# Nanobody design against an SCP2 domain-containing protein

The target is an SCP2 domain-containing protein from Chloroflexota.

Target sequence: MAVFKDSQQFYDTVGELMQRAKTDPAIGPKIAKSGVIIQFKYTDPEAMTTVNAKAKPTQPGAFVDVVNGPTDLKPDIQMTMQADVAHQFWQGKLNLVEALAKKKIILKGNQLKVLGLLPAVEPLYKKYPELLKEKGMENLISN

Starting nanobody, numbered sequentially along the chain: QVQLQESGGGLVQPGGSLRLSCAASGTTFSGHLTGWYRQAPGKERELVASILSPDDIGYAESVEGRFTISRDNVKNTLYLQMNSLKPEDTAMYYCRDLTSESWGQGTQVTVSS

The two are predicted to dock like this:
């Protein structure tokens, strides 16, 4: 059974996590130093999130821009996965290296940039379940 | 159980080439994310090249265009061809199977005139 009802629920959860990271001083500056555009393409449901660390951010207080939904931005790195895989990842229940090896995540572009960002996004593993609880979706936390 | 054994390091002049090899036992590289790290004295160990498949290869900016990672899944061996070597490439080079979280013991590369 798919975790998410529709794309809007995905954006309200995983997508919102990314929006929060862009202004988080413990996370955002480290993502900004990557200097790349990373695009996440999701299926089941269909969704897309694009993190732009290449250009100067356009909002006050943001360290990077985050776009949920379609965009004209051309990514340096594209990652494709089922939405359920992203759900497992942000709970800290899925290792990126394992996901790449098992083709649960398909990565196009420079793998080293993504692997190098893992320590920077580690605080999100705790923040994602907290976000789910805030939204009354703690029933999704188990898996 | 898992053993990764590097070879091919040595002393080379700037502009020279070396080819590193890493033979694995107790694991198989096929389907794994594998790579080469290096550590210069007083520096943190850094990933310089990784390979999951012939179509899924990544390089650090400092070595792109000069280093080539490859893997022979029949021989269960990972390679790093290092061309146009510079003094800043001097380091201990380590093979890693990132999927099994295994490390080799390292092979020294020294680039000096």
């Amino acid at each position: 059974m798919a975790v998410f009802k529709d794309s809007q629920q995905f954006y309200d959860t995983v997508g919102e996590l990314m929006q929060r990271a862009k202004t988080d001083p413990a996370i955002g500056p480290k993502i900004a130093k990557s200097g790349v555009i990373i695009q996440f393409k999701y299926t089941d449901p269909e969704a897309m999130t694009t993190v732009n660390a290449k250009a100067k951010p356009t909002q006050p207080g943001a360290f990077v821009d985050v776009v949920n939904g379609p965009t004209d931005l051309k990514p340096d790195i594209q990652m494709t996965m089922q939405a359920d895989v992203a759900h497992q990842f942000w709970q800290g229940k899925l290792n990126l290296v394992e996901a790449l090896a098992k083709k649960k995540i398909i990565l196009k572009g420079n793998q080293l940039k993504v692997l190098g960002l893992l320590p920077a996004v580690e605080p999100l593993y705790k923040k994602y379940p907290e976000l789910l609880k805030e939204k009354g979706m703690e029933n999704l936390i188990s898996n | 159980q898992v053993q990764l054994q590097e070879s091919g390091g040595g002393l080379v002049q700037p502009g020279g080439s070396l080819r590193l090899s890493c033979a694995a036992s107790g694991t198989t590289f096929s389907g794994h994310l594998t790579g080469w790290y290096r550590q210069a004295p007083g520096k943190e160990r850094e990933l310089v090249a990784s390979i999951l498949s012939p179509d899924d290869i990544g390089y650090a900016e400092s070595v792109e265009g000069r280093f080539t990672i490859s893997r022979d899944n029949v021989k269960n061996t990972l390679y790093l061809q290092m061309n146009s070597l510079k003094p800043e490439d001097t380091a201990m080079y380590y093979c890693r199977d990132l999927t099994s979280e295994s490390w080799g013991q390292g092979t020294q590369v020294t680039v000096s005139s």

All structures and outcomes are computed rather than measured, with each effect judged by comparing modelled interfaces.

## Candidate 1

Problem: The nanobody receives Gly31→Asn in CDR1 and Glu101→Lys in CDR3. The original residues graze the target's Ala101 and Asn95, respectively. How does this candidate compare with the starting design?

Solution: It is a poorer predicted binder, so the starting design remains the incumbent, the best so far. No reliable binding pose emerges. Either the added bulk or the charge reversal could be responsible.

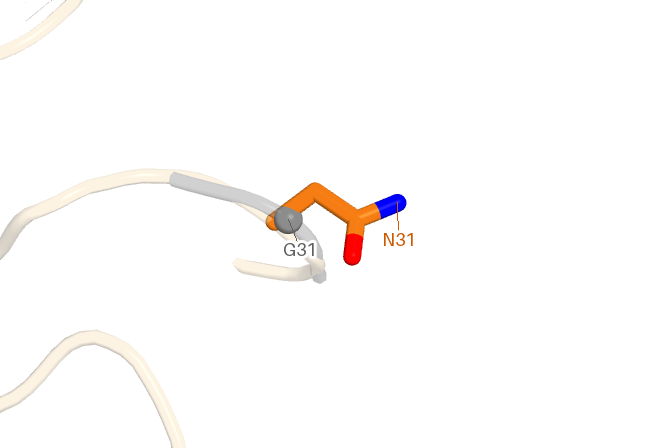
Gly31→Asn, with no target residue close enough to draw; close-ups show old side chains in gray, new ones in orange and target residues in blue. Here and below, any dashes link polar atoms that lie close in one sampled model; the text counts only contacts that most of the models share.

## Candidate 2

Problem: Gly31→Leu is paired with Gly58→Ile in CDR2. Gly31 lightly touches the target's Ala101, while Gly58 skims its Asn110, Gln111 and Leu112. What happens?

Solution: Predicted affinity is much lower, and both replacements are dropped. The model cannot place the nanobody with confidence. Glycine fits where other residues cannot, so one or both sites may lack room.

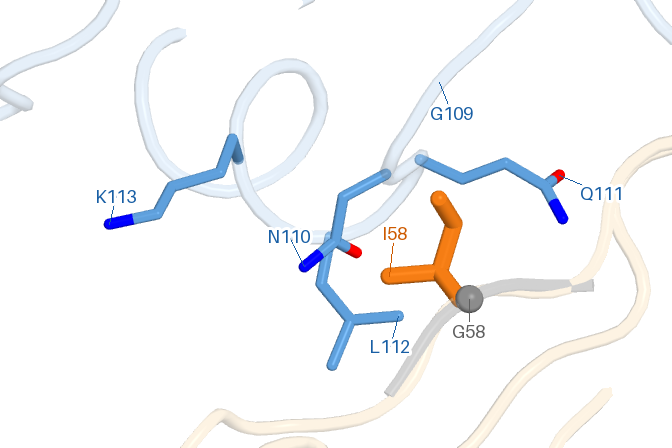
Gly58→Ile, overlaid on the incumbent's pose, beside target residues Gly109 through Lys113.

## Candidate 3

Problem: Leu33 in CDR1 packs against the target's Val97 and Leu115, and Leu52 in CDR2 against its Leu100. What follows from Leu33→Ala with Leu52→Arg?

Solution: The candidate is expected to be a far weaker binder and is discarded. Its pose is uncertain. Alanine offers less nonpolar surface and arginine brings charge to a hydrophobic contact, so either could undermine packing.

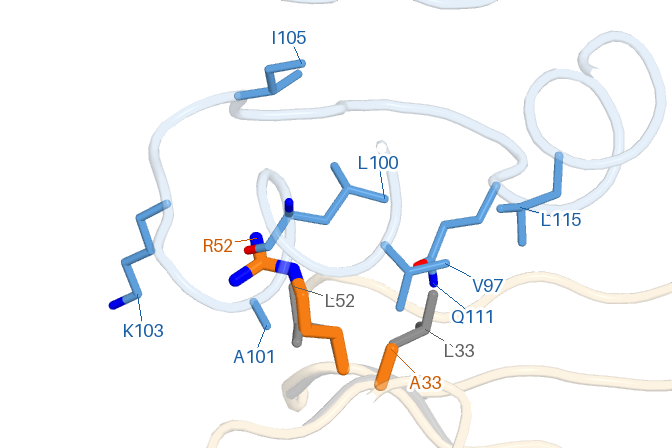
Leu33→Ala and Leu52→Arg, overlaid on the incumbent's pose, near target Val97, Leu100 and Leu115.

## Candidate 4

Problem: Gly31→Val and Gly58→Met replace the glycines that brush the target's Ala101 and its Asn110–Leu112 stretch, respectively. How does this pair fare?

Solution: It underperforms badly in silico, leaving the incumbent in place. No dependable pose is found. Methionine is more flexible than isoleucine, but any side chain may be too much at one of these sites.

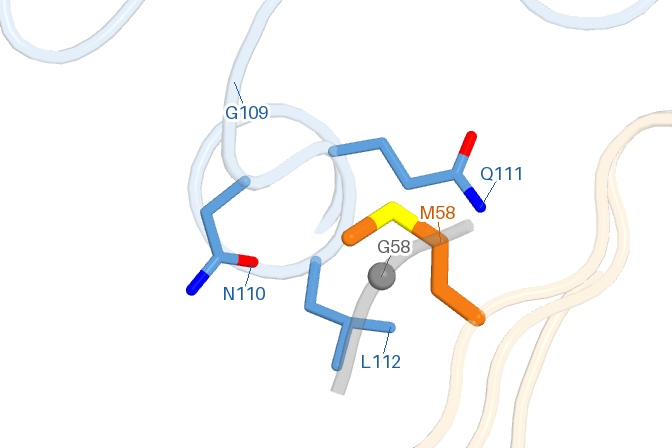
Gly58→Met beside target Gly109, Asn110, Gln111 and Leu112.

## Candidate 5

Problem: Ile57 in CDR2 makes only glancing contact with the target's Gly109 and Gln111. What does Ile57→Thr do?

Solution: Predicted affinity is higher, and this candidate becomes the incumbent. Thr57 makes the same faint contacts, so they do not explain the gain. A smaller, more polar residue may simply suit a position with little to pack against.

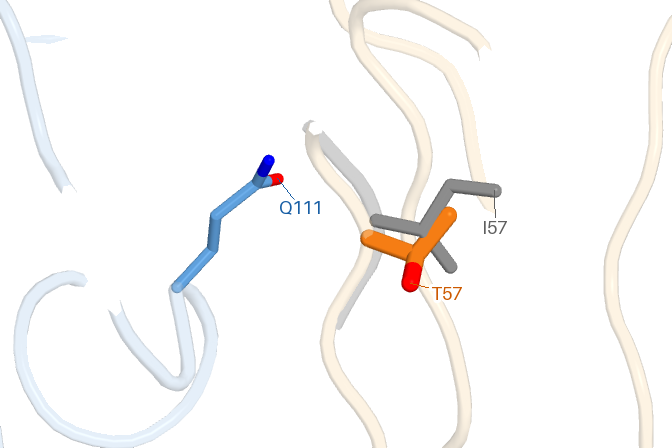
Ile57→Thr near target Gln111.

## Candidate 6

Problem: Gly31→Leu comes with Thr99→Val in CDR3. Gly31 grazes the target's Ala101, and Thr99 grazes its Val97 and Ala101. What is the effect?

Solution: The pair is expected to hurt considerably and is not kept. The binding arrangement is unresolved. Valine is about the size of threonine, so suspicion leans toward the larger change at position 31, although neither is tested alone.

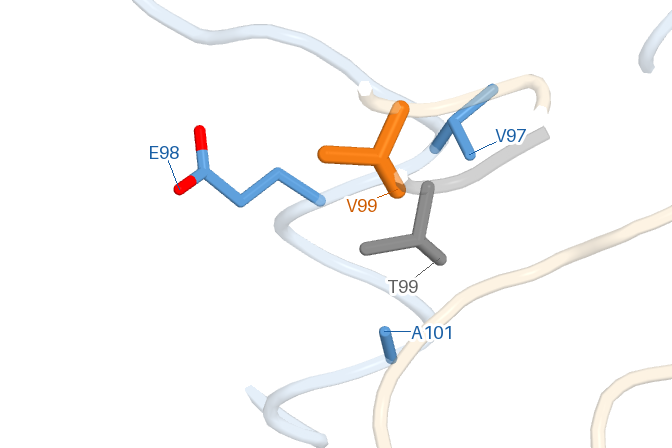
Thr99→Val near target Val97, Glu98 and Ala101.

## Candidate 7

Problem: Leu33 rests on the target's Val97 and Leu115, and Gly58 skims its Asn110–Leu112 stretch. How do Leu33→Ile and Gly58→Val perform?

Solution: They yield a much poorer predicted binder, and the incumbent stands. No convincing pose is obtained. Both new side chains branch close to the backbone, which could distort the fit at position 33 or crowd the target at 58.

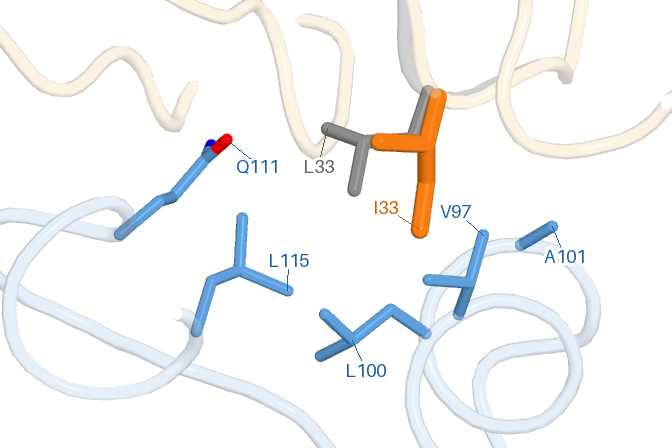
Leu33→Ile, overlaid on the incumbent's pose, near target Val97, Leu100 and Leu115.

## Candidate 8

Problem: Gly31→Gln accompanies Asp56→Tyr in CDR2. Gly31 brushes the target's Ala101, while Asp56 has a backbone hydrogen bond with its Gln111. What results?

Solution: Predicted affinity falls sharply, so neither replacement is retained. The pose is too uncertain to assign contacts. A backbone bond can survive a side-chain swap, but a bulky ring might displace the loop, and losing Gly31 may also contribute.

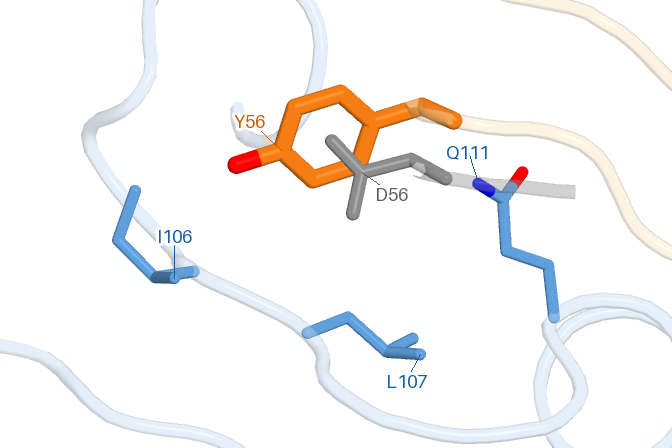
Asp56→Tyr near target Ile106, Leu107 and Gln111.

## Candidate 9

Problem: In CDR2, Leu52 packs against the target's Leu100, and Tyr59 has a backbone hydrogen bond with its Asn110. What comes of Leu52→Phe with Tyr59→Ser?

Solution: A far weaker binder is expected, and the incumbent stays. The nanobody has no well-defined placement. Phenylalanine may fit poorly against Leu100, or removing the tyrosine ring may loosen the backbone that meets Asn110.

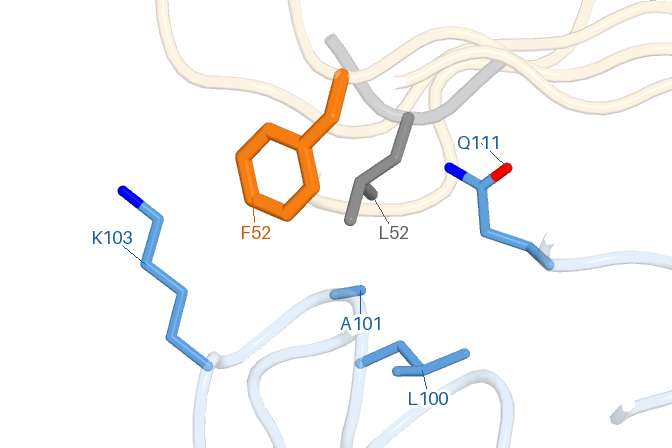
Leu52→Phe near target Leu100, Ala101, Lys103 and Gln111.

## Candidate 10

Problem: Gly31→Tyr and Thr57→Tyr alter two light contacts, the first with the target's Ala101 and the second with its Gly109 and Gln111. How does the candidate compare?

Solution: It underperforms the incumbent in silico and is set aside. No trustworthy pose emerges. Position 57 has already favored threonine over the larger isoleucine, so bulk may be unwelcome there as well as at 31.

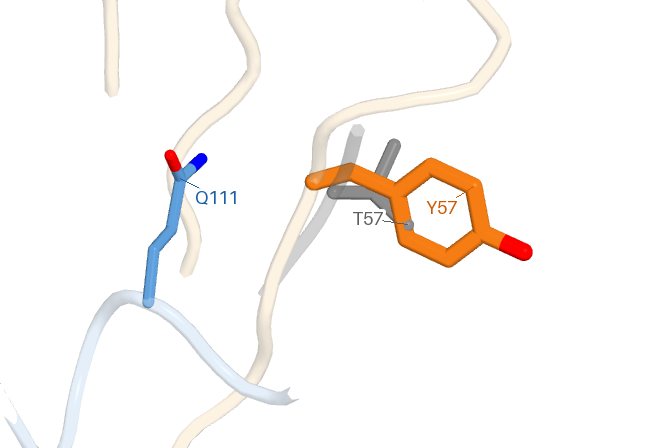
Thr57→Tyr near target Gln111.

## Candidate 11

Problem: In CDR3, Leu98 packs on the target's Val97, while Thr99 just reaches its Val97 and Ala101. What do Leu98→Ile and Thr99→Leu do together?

Solution: The combination is expected to hurt substantially and is rejected. Its docking is uncertain. Isoleucine's different branching could spoil the fit against Val97, but this pair alone cannot show which replacement is costly.

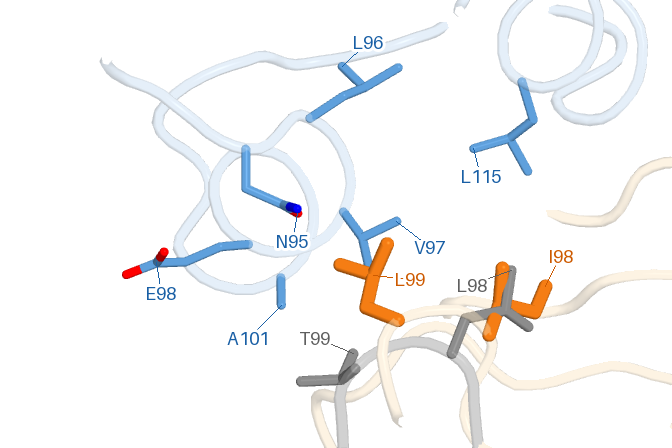
Leu98→Ile and Thr99→Leu, overlaid on the incumbent's pose, near target Val97, Glu98 and Ala101.

## Candidate 12

Problem: Asp56→Asn is combined with Thr99→Leu. Asp56 has a backbone hydrogen bond with the target's Gln111, and Thr99 grazes its Val97 and Ala101. What is the outcome?

Solution: This is a better predicted binder and becomes the incumbent, carrying both replacements alongside Thr57. Asn56 keeps the backbone bond and adds hydrogen bonds to the target's Gln111 and Leu107 backbone. Leu99 packs against the target's Val97 and Glu98, although the nanobody's Leu52 loses its packing on Leu100.

Asparagine's amide can donate hydrogen bonds that aspartate cannot, and leucine offers more nonpolar surface than threonine. Either could drive the gain. Since Leu99 is accommodated here, Leu98→Ile becomes the likelier liability in candidate 11.

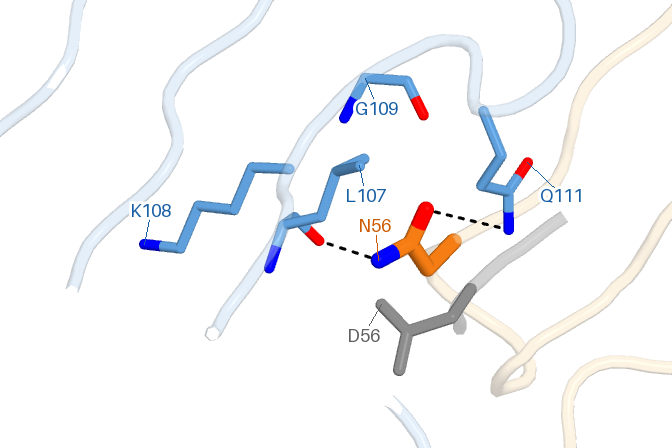
Asp56→Asn near target Leu107, Lys108, Gly109 and Gln111.

## Candidate 13

Problem: Ser50 in CDR2 hydrogen-bonds to the target's Gln111, and Asn56 to both Gln111 and the Leu107 backbone. How do Ser50→Met and Asn56→Tyr fare?

Solution: Predicted affinity is far lower, so the incumbent is unchanged. No credible pose is found. Methionine lacks serine's hydroxyl and tyrosine lacks asparagine's compact amide, so the polar network around Gln111 is probably disrupted.

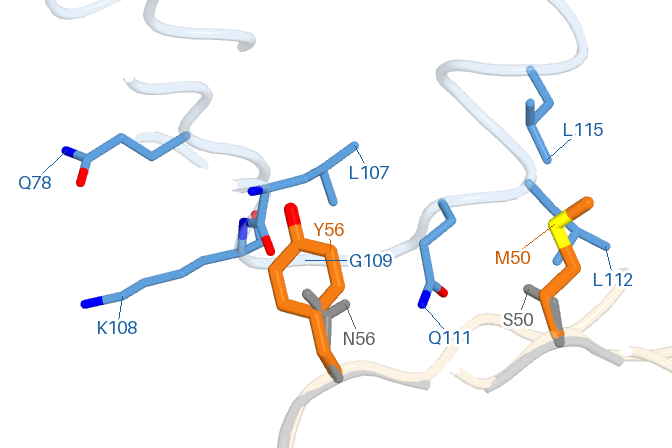
Ser50→Met and Asn56→Tyr, overlaid on the incumbent's pose, near target Leu107, Gln111 and Leu112.

## Candidate 14

Problem: Neither Ser30 in CDR1 nor Ser53 in CDR2 touches the target consistently. What happens with Ser30→Gly and Ser53→Glu?

Solution: The candidate is expected to be a much stronger binder and takes over as incumbent. Glu53 forms a salt bridge with the target's Lys103, and the nanobody's Leu52 regains its packing on Leu100. Gly30 makes no steady contact. Pairing opposite charges plausibly anchors CDR2, though an indirect contribution from the flexible glycine cannot be excluded.

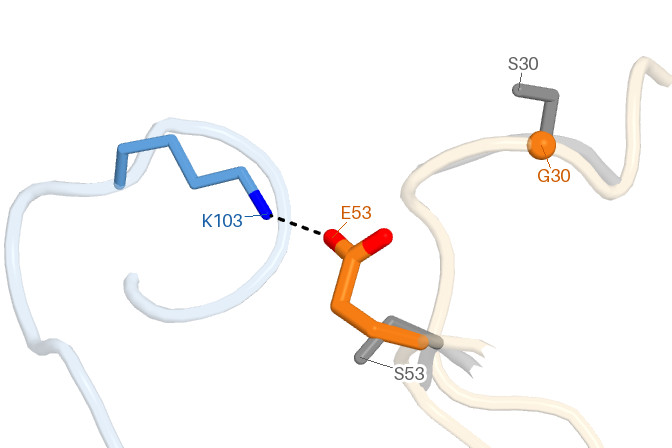
Ser30→Gly and Ser53→Glu, with target Lys103.

## Candidate 15

Problem: Ser50 hydrogen-bonds to the target's Gln111, and Leu52 sits against its Leu100. What is the effect of Ser50→Gly with Leu52→Val?

Solution: The result is a far poorer predicted binder, and neither replacement is carried forward. The model settles on no reliable pose. Glycine, like methionine, has no hydroxyl to offer Gln111, while valine may be too short to reach Leu100.

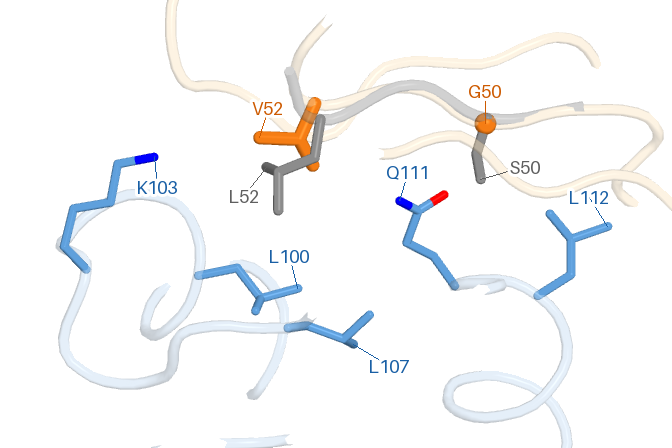
Ser50→Gly and Leu52→Val, overlaid on the incumbent's pose, near target Leu100, Leu107 and Gln111.

## Candidate 16

Problem: In the incumbent, Leu33 packs against the target's Val97, Gln111 and Leu115. What does Leu33→Gln do?

Solution: This replacement alone is expected to hurt greatly and is dropped. The pose becomes uncertain. A polar amide probably suits the nonpolar Val97 and Leu115 poorly. The paired losses with alanine and isoleucine are consistent with leucine's shape mattering too.

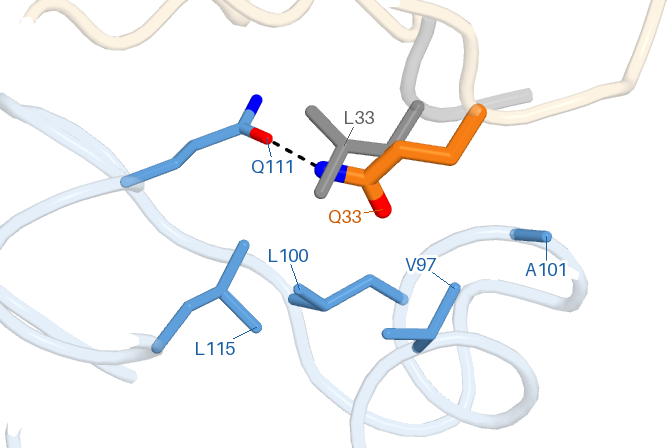
Leu33→Gln near target Val97, Leu100, Gln111 and Leu115.

## Candidate 17

Problem: The nanobody's Leu52 packs against the target's Leu100. How does Leu52→Trp compare?

Solution: It underperforms by a wide margin in silico, and the incumbent holds. No confident placement emerges. Tryptophan is hydrophobic but probably too large. Arginine, phenylalanine and valine also appear in losing pairs, suggesting that this site needs both leucine's shape and its nonpolar character.

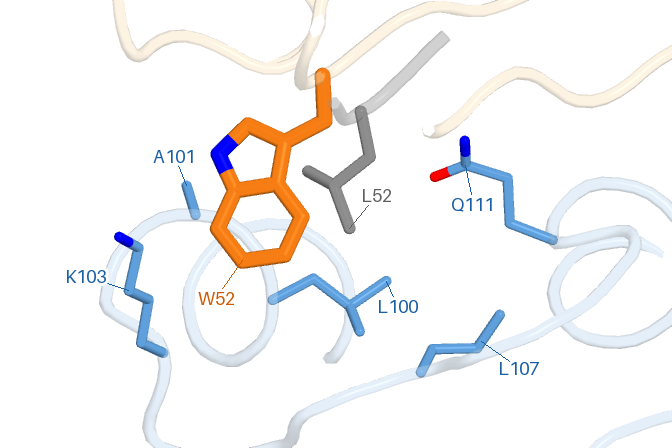
Leu52→Trp near target Leu100, Lys103, Leu107 and Gln111.

## What this target wants from a binder

Candidate 14 is the best design overall, carrying Ser30→Gly, Ser53→Glu, Asp56→Asn, Ile57→Thr and Thr99→Leu. Its modelled interface is confident, and its predicted affinity is far higher than the starting design's.

Final sequence: QVQLQESGGGLVQPGGSLRLSCAASGTTFGGHLTGWYRQAPGKERELVASILEPDNTGYAESVEGRFTISRDNVKNTLYLQMNSLKPEDTAMYYCRDLLSESWGQGTQVTVSS

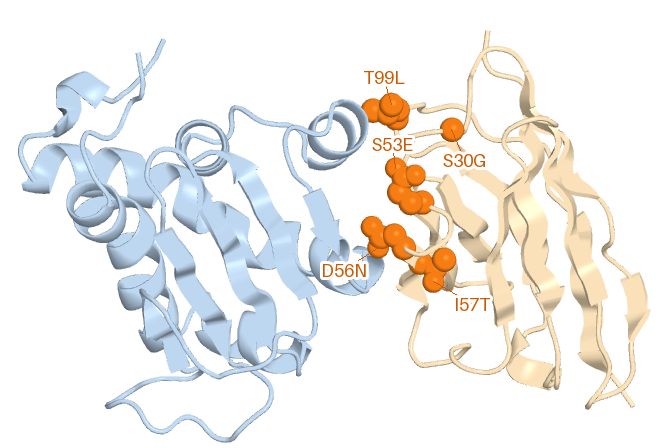
The final complex, with the target pale blue, the nanobody pale orange and side chains that differ from the start as orange spheres.

The predictions favor leucines against the target's helices. The nanobody's Leu33 meets Val97, Gln111 and Leu115; its Leu52 meets Leu100; its Leu98 and Leu99 cover Val97, with Leu99 also reaching Glu98; and its framework Leu47 meets Leu112.

Around the target's Gln111, they favor compact hydrogen-bonding partners: the nanobody's Ser50 and Asn56, the latter also reaching the target's Leu107 backbone. The nanobody's Gly58 and Tyr59 add backbone hydrogen bonds with Gln111 and Asn110, respectively, and threonine is preferred at neighboring position 57. Acidic side chains complement the target's lysines, with Glu53 pairing with Lys103 and framework Glu61 with Lys113.

The clearest things to avoid in the nanobody are a polar residue such as glutamine at 33 and a large ring such as tryptophan at 52. On the less certain evidence of paired replacements, the predictions also favor keeping Gly31, Gly58, Ser50 and Leu98, and avoiding tyrosine at 56 and 57.